# A minibinder against CheD, side chain by side chain

Let's begin with a phenylalanine. It sits in a loop of our target, the chemoreceptor glutamine deamidase CheD from Burkholderiales, and all three helices of a 63-residue minibinder gather around it.

Here is the target: MNVLPLKLRKLTLHPGDVACVDRGECLETLLGSCVAILLTDPRRTVGAMCHVVHAGVPQAVPTRATAYGDVALAEMGRLLRARGIDPQQCLAWVYGGGNMFPNRAGETAAEGNIGAANFEWALGALHQAGIRVLGVALGGHAYRKLRWTVGPDAPEVETVSMARPPRPQLAQERSPA

And here is the starting binder: MSEARRALRRLADEMEAIFEARGDPDNARRLRRFFREYARDPEFIDFLIFQFRQALEALRRAR

The predicted pose of the binder on its target:
């Protein structure tokens, strides 16, 4: 029986969202200073994603608990386990943590770079959990567009620089990639 | 459309004032350019409002 294709299921994550979807479904987000963690089982049957606003745990009763990294990661784990997937056996990607309007050049997380605080938290949390990270695109004076169709292909990430691209000079072409 | 864009402009104006007061004309220029290039896209307006609010919080906490 031929069934007309259902509308492509595409889910856009906003700050604080956590989602868990099946192979073939698509997750998208825009990332400034926030960080996304993407988890999938080795057979690529399920994918989970979060959009973290704040590193660590909330200090008080939060408006959105899953905006906090440790809460978001715990919720991802719960959703994966509900589908029979052990989060510690998952493969990961981490994206985001940009610094679109730096206060000073080279500012660190300790100096108030929220993006750096977020991606440093994310990498540390995955390391503590023993979760293998397959790829990253983090930091910089940039924001990112992320599209991930759960399956064999890696997530698609476009990094958009806040600085203007350099203009080629007639005598100054870039070396080969 | 014009309500969200006005909210974004108010955020941008407040950020710009802070950047100017702290002697950071480069970020003020980036902000003005980014607003001009991206504030027409409805999908990006919500993203920008979020980013500017977060940046304002960070600026107010920083020195």
């Amino acid at each position: 029986m031929n069934v007309l294709p259902l509308k492509l299921r595409k889910l856009t994550l906003h700050p604080g969202d956590v989602a868990c979807v099946d192979r073939g479904e698509c997750l998208e987000t825009l990332l400034g200073s926030c960080v996304a963690i993407l988890l999938t089982d080795p057979r690529r049957t399920v994918g989970a994603m979060c959009h973290v606003v704040h590193a660590g745990v909330p200090q008080a009763v939060p408006t959105r608990a899953t905006a906090y990294g440790d809460v978001a990661l715990a919720e991802m784990g719960r959703l994966l386990r509900a589908r029979g997937i052990d989060p510690q056996q998952c493969l990961a990607w981490v994206y985001g943590g940009g610094n679109m309007f730096p206060n000073r050049a080279g500012e660190t997380a300790a100096e108030g770079n929220i993006g750096a605080a977020n991606f440093e938290w994310a990498l540390g949390a995955l390391h503590q959990a023993g979760i293998r990270v397959l790829g990253v695109a983090l930091g910089g004076h940039a924001y990112r567009k992320l599209r991930w169709t759960v399956g064999p292909d890696a997530p698609e990430v476009e990094t958009v620089s806040m600085a203007r691209p350099p203009r080629p000079q007639l005598a100054q072409e870039r070396s080969p990639a | 459309m014009s309500e969200a864009r006005r909210a974004l402009r108010r955020l941008a104006d407040e950020m710009e004032a802070i950047f100017e007061a702290r002697g950071d004309p480069d970020n003020a220029r980036r902000l003005r350019r980014f607003f001009r290039e991206y504030a027409r896209d409805p999908e990006f307006i919500d993203f920008l409002i979020f980013q500017f609010r977060q940046a304002l919080e960070a600026l107010r906490r920083a020195r």

Every structure and binding change we discuss is a computational prediction, not an observation.

That phenylalanine is CheD's Phe101, surrounded by the binder's Met15, Phe19, Leu31 and Phe52. The binder also covers the target's Met100, Tyr143 and Leu30, and its third helix reaches CheD's Pro15 and Val53. Each variant makes swaps in the baseline, meaning the best binder so far.

## Along the third helix

Carrying N27V and F47W, the binder is probably a far weaker binder than the starting design. Its Asn27 originally hydrogen-bonds to the backbone of CheD's Pro102, while its Phe47 lies against the target's Leu30 to Gly32, Met100 and Tyr143. Valine's side chain cannot make that bond, and tryptophan may be too bulky, but the variant cannot be placed reliably, so both explanations are guesses.

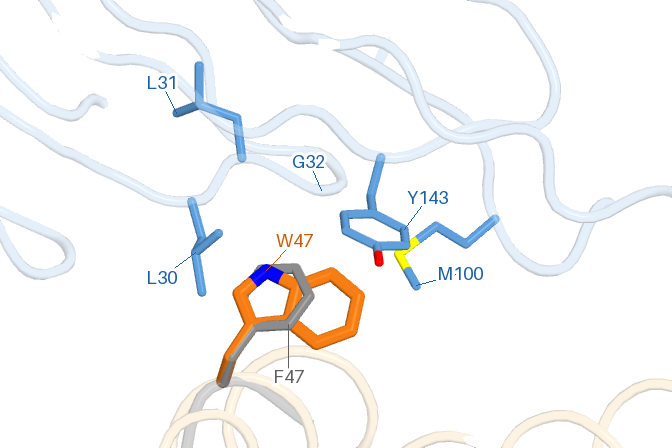
F47W, overlaid on the earlier pose, with the old side chain gray, the new one orange, and CheD's Leu30, Met100 and Tyr143 among the residues in blue. Dashes in these pictures mark polar contacts in a single prediction; only those that persist from model to model count as bonds in the text.

The binder bearing F19Q, R22N and F47V is predicted to engage the target far less tightly than the baseline does. It gives up a ring against CheD's Phe101, a glancing touch on Arg104 and the ring beside Leu30. Losing hydrophobic surface is a plausible cause, although we again lack a trustworthy arrangement to inspect.

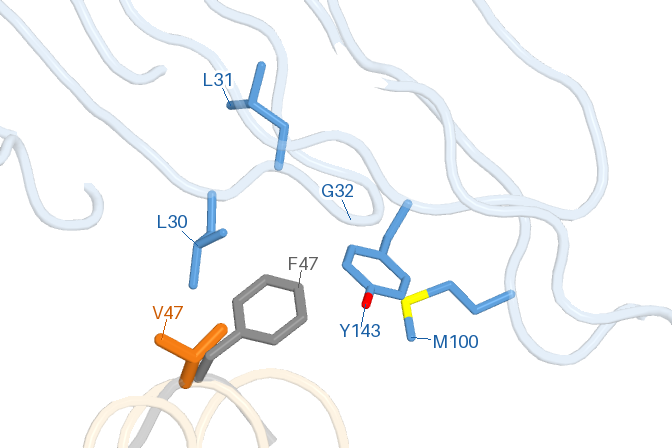
F47V, overlaid on the earlier pose, beside CheD's Leu30, Met100 and Tyr143.

All told, the D46E variant is expected to bind the target no differently. The swap lengthens an acidic side chain on helix 3, and neither version settles against CheD. The starting design remains our baseline.

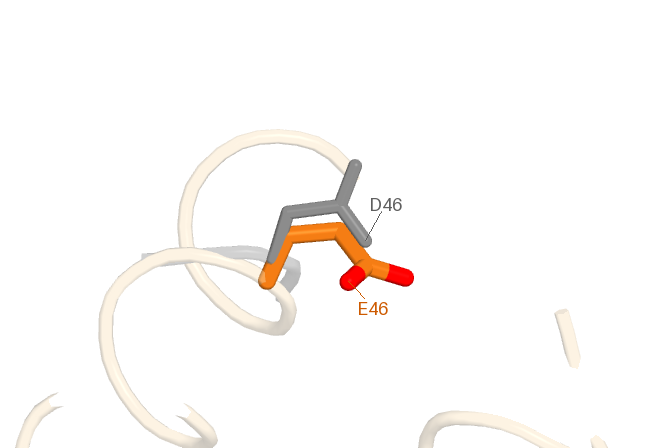
D46E, with no target residue near enough to be drawn.

According to the prediction, D46E, F50V and Q54L together make the binder better at holding the target. Binder Phe50 spans CheD's Pro15, Cys34 and Val53, whereas the smaller valine keeps only Pro15. Binder position 54, now leucine, moves from the target's Ile114 to Val53. Perhaps two aliphatic side chains cover this nonpolar patch more comfortably than one ring does. Glu46 still has no lasting partner, but all three swaps enter the baseline.

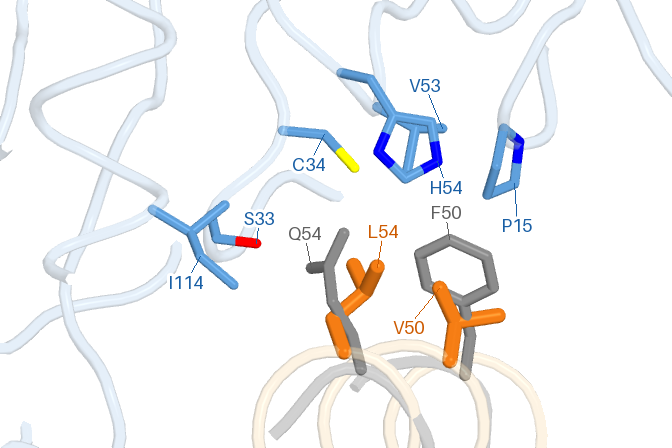
Q54L and F50V near CheD's Pro15, Cys34, Val53 and Ile114.

In silico, the affinity of the L31A, F47I and A62R variant improves over the baseline. The binder shifts, and its Ile47 meets CheD's His14, Pro15 and Leu30, leaving the ring's old place by Met100 and Tyr143. Binder Ala31 still touches the target's Phe101, now joined by binder Asn27 and Arg30, and binder Arg22 gains a backbone hydrogen bond with CheD's Arg104. Position 62 stays unengaged. Smaller side chains may let the helices reseat, though no swap is isolated. We carry all three forward.

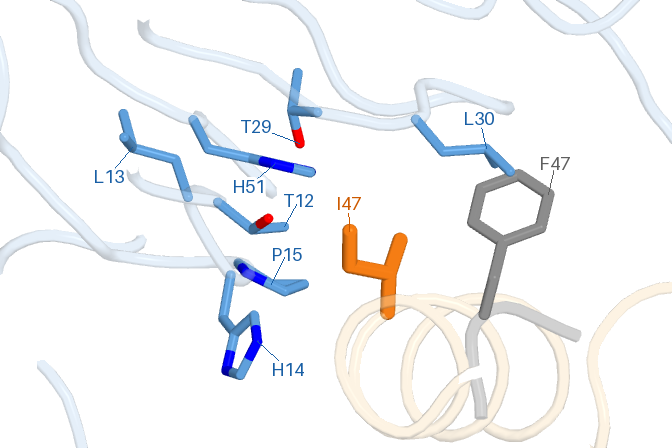
F47I beside CheD's His14, Pro15 and Leu30.

## Between CheD's Phe101 loop and Leu30

The M15F, R22K and R30V variant, set against this baseline, is computed to be a far weaker binder. Look at the binder's Arg30, on helix 2: it lies along CheD's Phe101, Pro102 and Met162 and hydrogen-bonds to the Met162 backbone. Valine only grazes the target's Ala163. The new Phe15 and Lys22 stay near their partners, but the binder shifts, and its Asn27 and Gln51 lose their bonds to CheD's backbone. The arginine's lost reach may be part of the trouble.

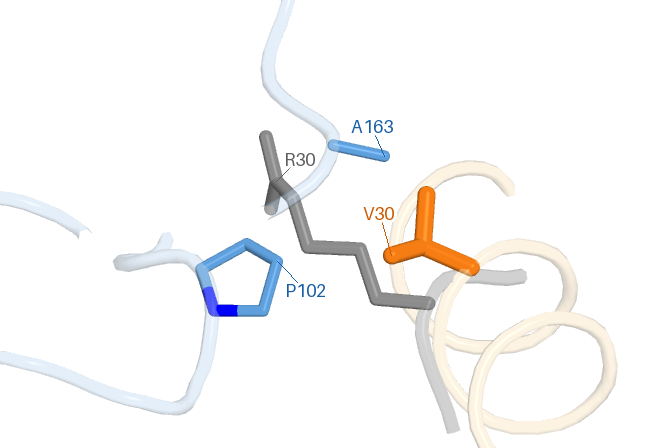
R30V near CheD's Pro102 and Ala163, with the old binder overlaid on the new pose.

Carrying R30H, I47E and F52A, the binder is expected to be far weaker than the baseline. Its His30 preserves much of the arginine's role, including the backbone bond, but loses CheD's Pro102. Its Glu47 hydrogen-bonds to the target's His14, yet leaves Pro15 and sets a charge against Leu30. Its Ala52 cannot reach Phe101 as the ring does. Burying a carboxylate while shedding nonpolar contact could outweigh the new bond.

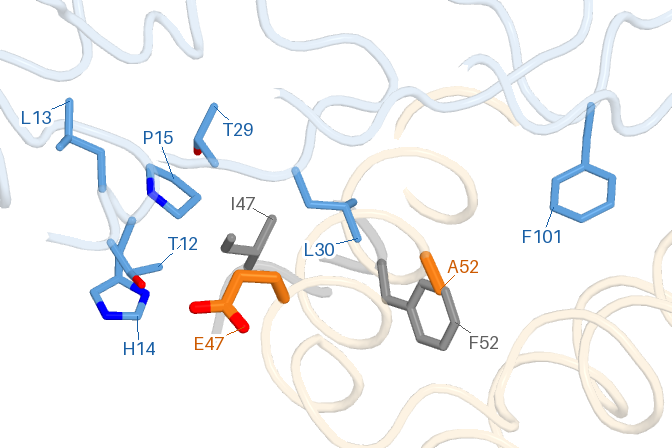
I47E and F52A with CheD's His14, Pro15, Leu30 and Phe101.

The binder bearing L48I is modelled as engaging the target more tightly than the baseline does. On helix 3, Leu48 only brushes CheD's Leu30 and Met100, whereas isoleucine rests properly against Leu30. The two side chains are isomers, so the benefit seems to come from shape, with the branch moved nearer the backbone. This swap earns its own credit and joins the baseline.

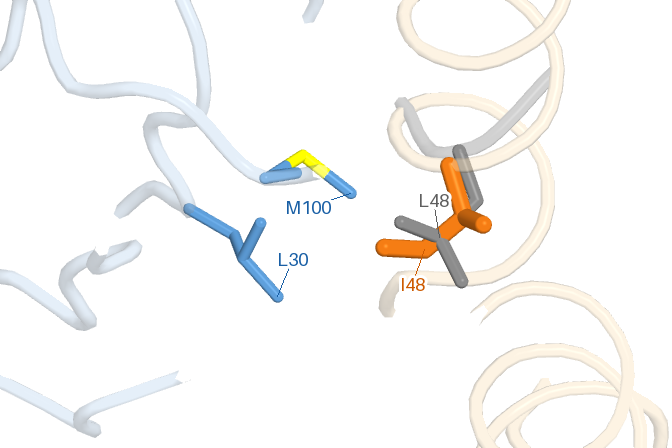
L48I beside CheD's Leu30 and Met100.

All told, the F19M and R30Q variant is predicted to bind far more weakly. Binder Met19 still meets CheD's Phe101, though without an aromatic face. Binder Gln30 retains contact with the target's Met162 but gives up Phe101, Pro102 and the backbone bond. Both swaps may therefore loosen the enclosure around the same ring.

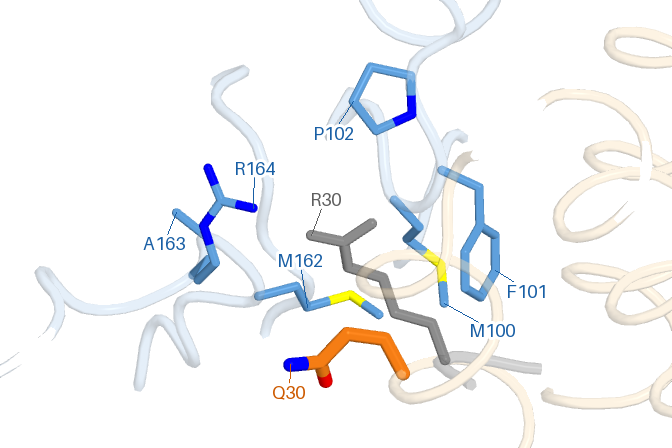
R30Q with CheD's Phe101, Pro102 and Met162.

According to the prediction, D24N, N27Y and R30K make the binder far worse at holding the target. Binder loop position 24 lets go of CheD's Arg104. Tyr27 leans on the target's Pro102 without the asparagine's hydrogen bond, and Lys30 merely skims Phe101, Met162 and Ala163. Lysine preserves the charge, which suggests that arginine's flat, hydrogen-bonding tip matters, although the accompanying swaps cloud that reading.

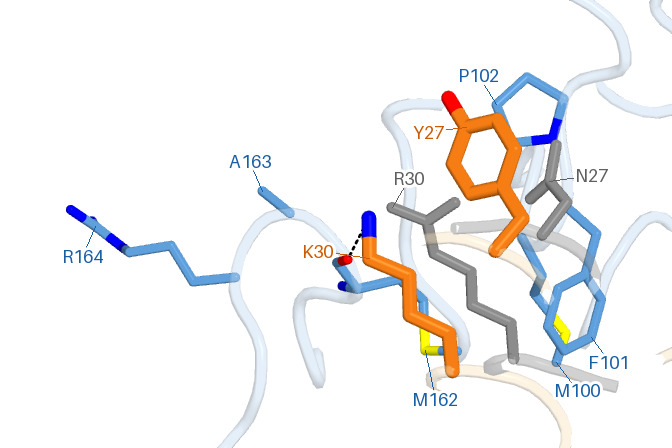
R30K and N27Y near CheD's Phe101, Pro102, Met162 and Ala163.

In silico, the R22K and F44E variant's affinity declines sharply relative to the baseline. Phe44, in the binder loop before helix 3, covers CheD's Thr12, Thr29 and Leu30. Glutamate finds no lasting contact there, plausibly because it suits neither those nonpolar surfaces nor the target's nearby Glu28. Binder position 22 also loses its bond with CheD's Arg104, so either swap could contribute.

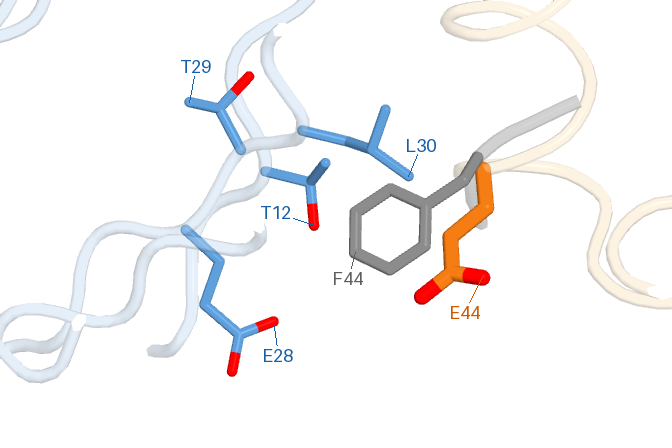
F44E beside CheD's Thr12, Glu28, Thr29 and Leu30.

## Around the rim

The R22S, Y38D and L54Y variant, set against the baseline, is a weaker binder in the model. Binder Ser22 loses the link to CheD's Arg104. Asp38 keeps the tyrosine's hydrogen bond to the target's Tyr143 but no longer reaches Leu30. Tyr54 holds on to CheD's Val53, adding contact with His54 and a bond to Arg64, yet the binder shifts and its Ile47 also leaves Leu30. Gains at the edge apparently fail to repay these losses.

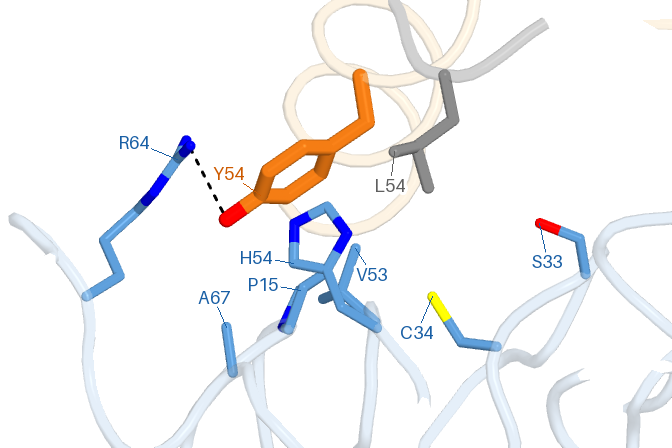
L54Y near CheD's Val53, His54 and Arg64.

Carrying R22Y, D26K and N27Y, the binder is predicted to be much weaker than the baseline. Tyr22 loses the bond with CheD's Arg104, and position 26 is unengaged before and after. This time Tyr27 does bond to the target's Pro102 backbone, and it touches Arg104. However, the binder moves, and its Met15, Phe19 and Arg30 all come away from CheD's Phe101, which may explain the drop.

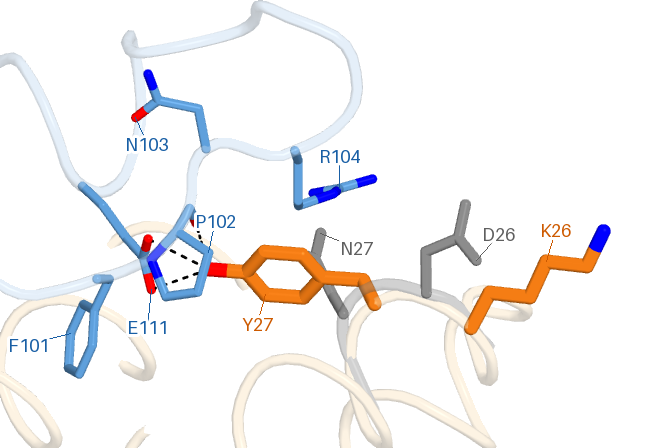
N27Y and D26K near CheD's Phe101, Pro102 and Arg104, with the old binder overlaid on the new pose.

The binder bearing A58Q is expected to engage the target about as tightly as the baseline does. Late in helix 3, alanine just grazes CheD's Glu111, while glutamine reaches Ile114. Elsewhere, binder Arg29 picks up the target's Pro166. These peripheral contacts seem to add little, and the baseline keeps its alanine.

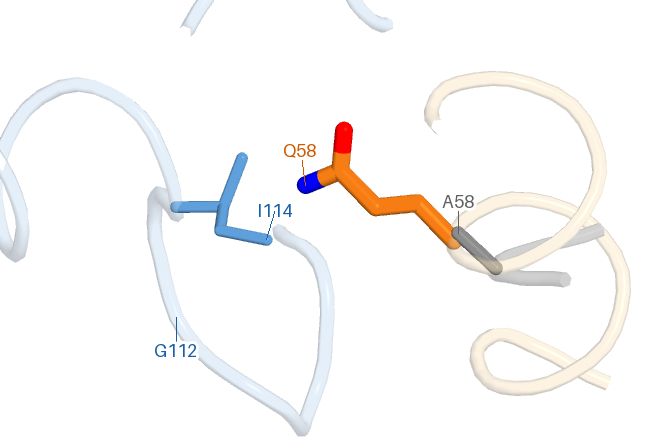
A58Q beside CheD's Gly112 and Ile114.

All told, the M15W, E37R and L59D variant is computed to bind more weakly. Despite its size, Trp15 loses the methionine's contact with CheD's Phe101. Binder Glu37 lightly touches the target's Tyr143, whereas arginine brings a positive charge close to Lys145, where we would expect repulsion. Position 59 has no stable partner either way. The binder also shifts, taking its Ile47 off CheD's Leu30.

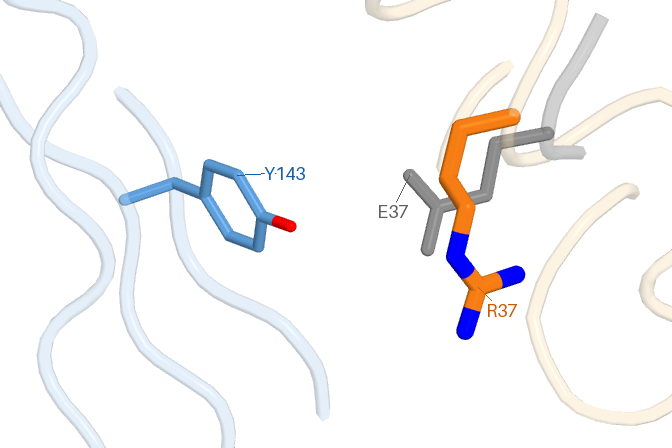
E37R with CheD's Tyr143.

## Around CheD's Met100 and Tyr143

According to the prediction, F34Q makes the binder worse at holding the target. From helix 2, Phe34 nestles among CheD's Met100, Phe101, Tyr143 and Met162. Glutamine touches only Pro102 and Met162. Because this swap comes alone, the loss belongs to it, and the likely reason is that methionines and aromatic rings make a poor home for a polar amide.

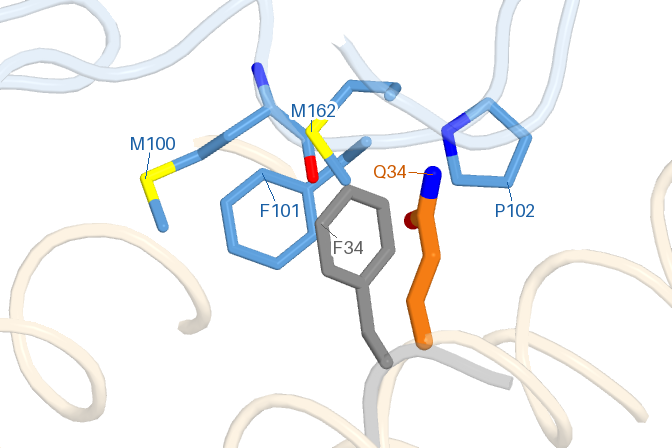
F34Q among CheD's Met100, Phe101, Pro102 and Met162, with the old binder overlaid on the new pose.

In silico, the Y38V and Q51L variant's affinity falls below the baseline's. Binder Val38 still touches CheD's Tyr143, but lacks the tyrosine's hydrogen bond and its reach to Leu30. Binder Gln51 bonds to the target's Ser33 backbone and rests on Met100, while leucine only skims the stretch around Gly32. Both swaps remove a polar group that has a partner, which may be the cost. New contacts from binder Arg33 around CheD's Met162 do not make up the difference.

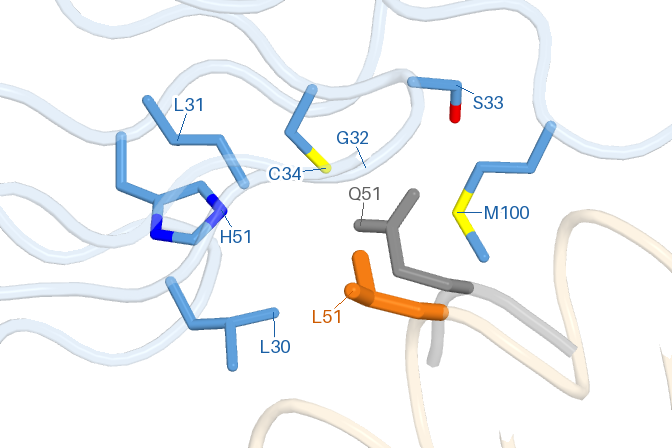
Q51L near CheD's Gly32, Ser33, Cys34 and Met100.

The R33Y and F44Y variant, set against the baseline, is a stronger binder by prediction. Where binder Arg33 has no regular partner, tyrosine lies against CheD's Tyr143, Met162 and Pro166 and hydrogen-bonds to Tyr143. Binder Tyr44 preserves the ring's contacts with the target's Thr12, Thr29 and Leu30 and adds a hydrogen bond to Glu28. Each combines nonpolar contact with a polar link, so either could help. Both enter the baseline.

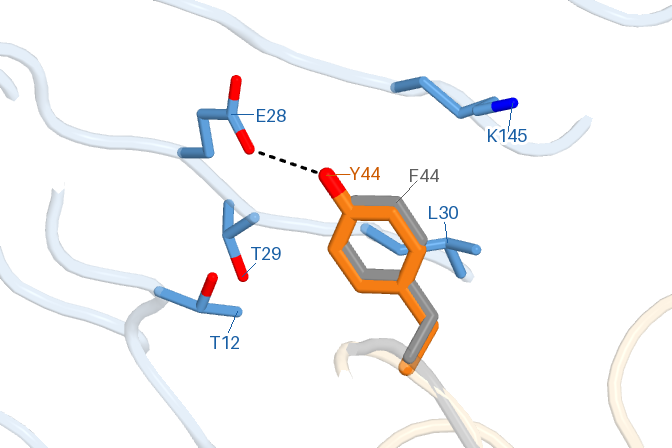
F44Y beside CheD's Thr12, Glu28, Thr29, Leu30 and Lys145.

Carrying F34H, the binder is expected to be weaker than that baseline. Histidine touches the same CheD residues as phenylalanine: Met100, Phe101, Tyr143 and Met162. Next door, however, binder Tyr33 loses its hold on Tyr143 and Met162. As with glutamine, a more polar side chain seems to suit this pocket poorly, and we keep Phe34.

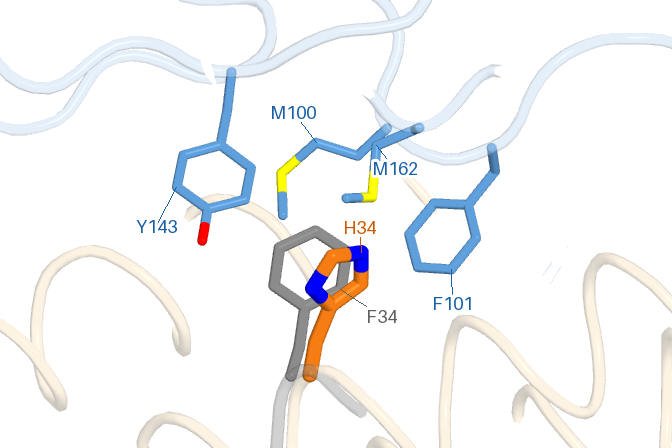
F34H among CheD's Met100, Phe101, Tyr143 and Met162.

## The whole interface

The best design overall is the one that adds R33Y and F44Y, and it is predicted to bind far better than the start. It also carries L31A, D46E, F47I, L48I, F50V, Q54L and A62R.

Here is its sequence: MSEARRALRRLADEMEAIFEARGDPDNARRARYFFREYARDPEYIEIIIVQFRLALEALRRRR

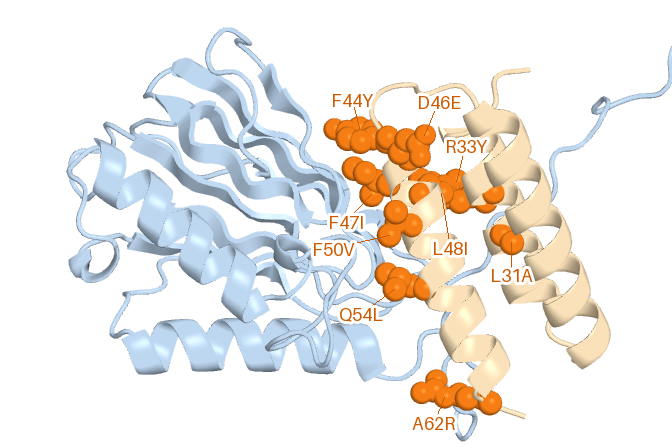
The final complex, with CheD pale blue, the binder pale orange and the side chains that differ from the start as orange spheres.

So what does CheD want? The predictions favor enclosing its Phe101 with the binder's hydrophobic Met15, Phe19, Phe34 and Phe52. The evidence is cleanest for Phe34, where either polar replacement loses on its own. They also favor arginine at binder position 30, bridging the target's Phe101 and Met162 loops. Every variant that replaces it fares much worse, though always alongside other swaps. The same caution applies to keeping binder Arg22 and Asn27.

On helix 3, the favored side chains are aliphatic: isoleucines at 47 and 48 against CheD's Leu30, valine at 50 against Pro15, and leucine at 54 against Val53. Only Ile48 shows its benefit alone. Polar groups are favored where they have partners, with binder Asn27 and Gln51 bonding to the target's backbone, Tyr33 and Tyr38 to its Tyr143, and Tyr44 to its Glu28.

Finally, the predictions, mostly from combined swaps, argue against acidic side chains facing CheD's Leu30, a positive charge beside its Lys145, and bulky replacements that come at the expense of contact with its Phe101.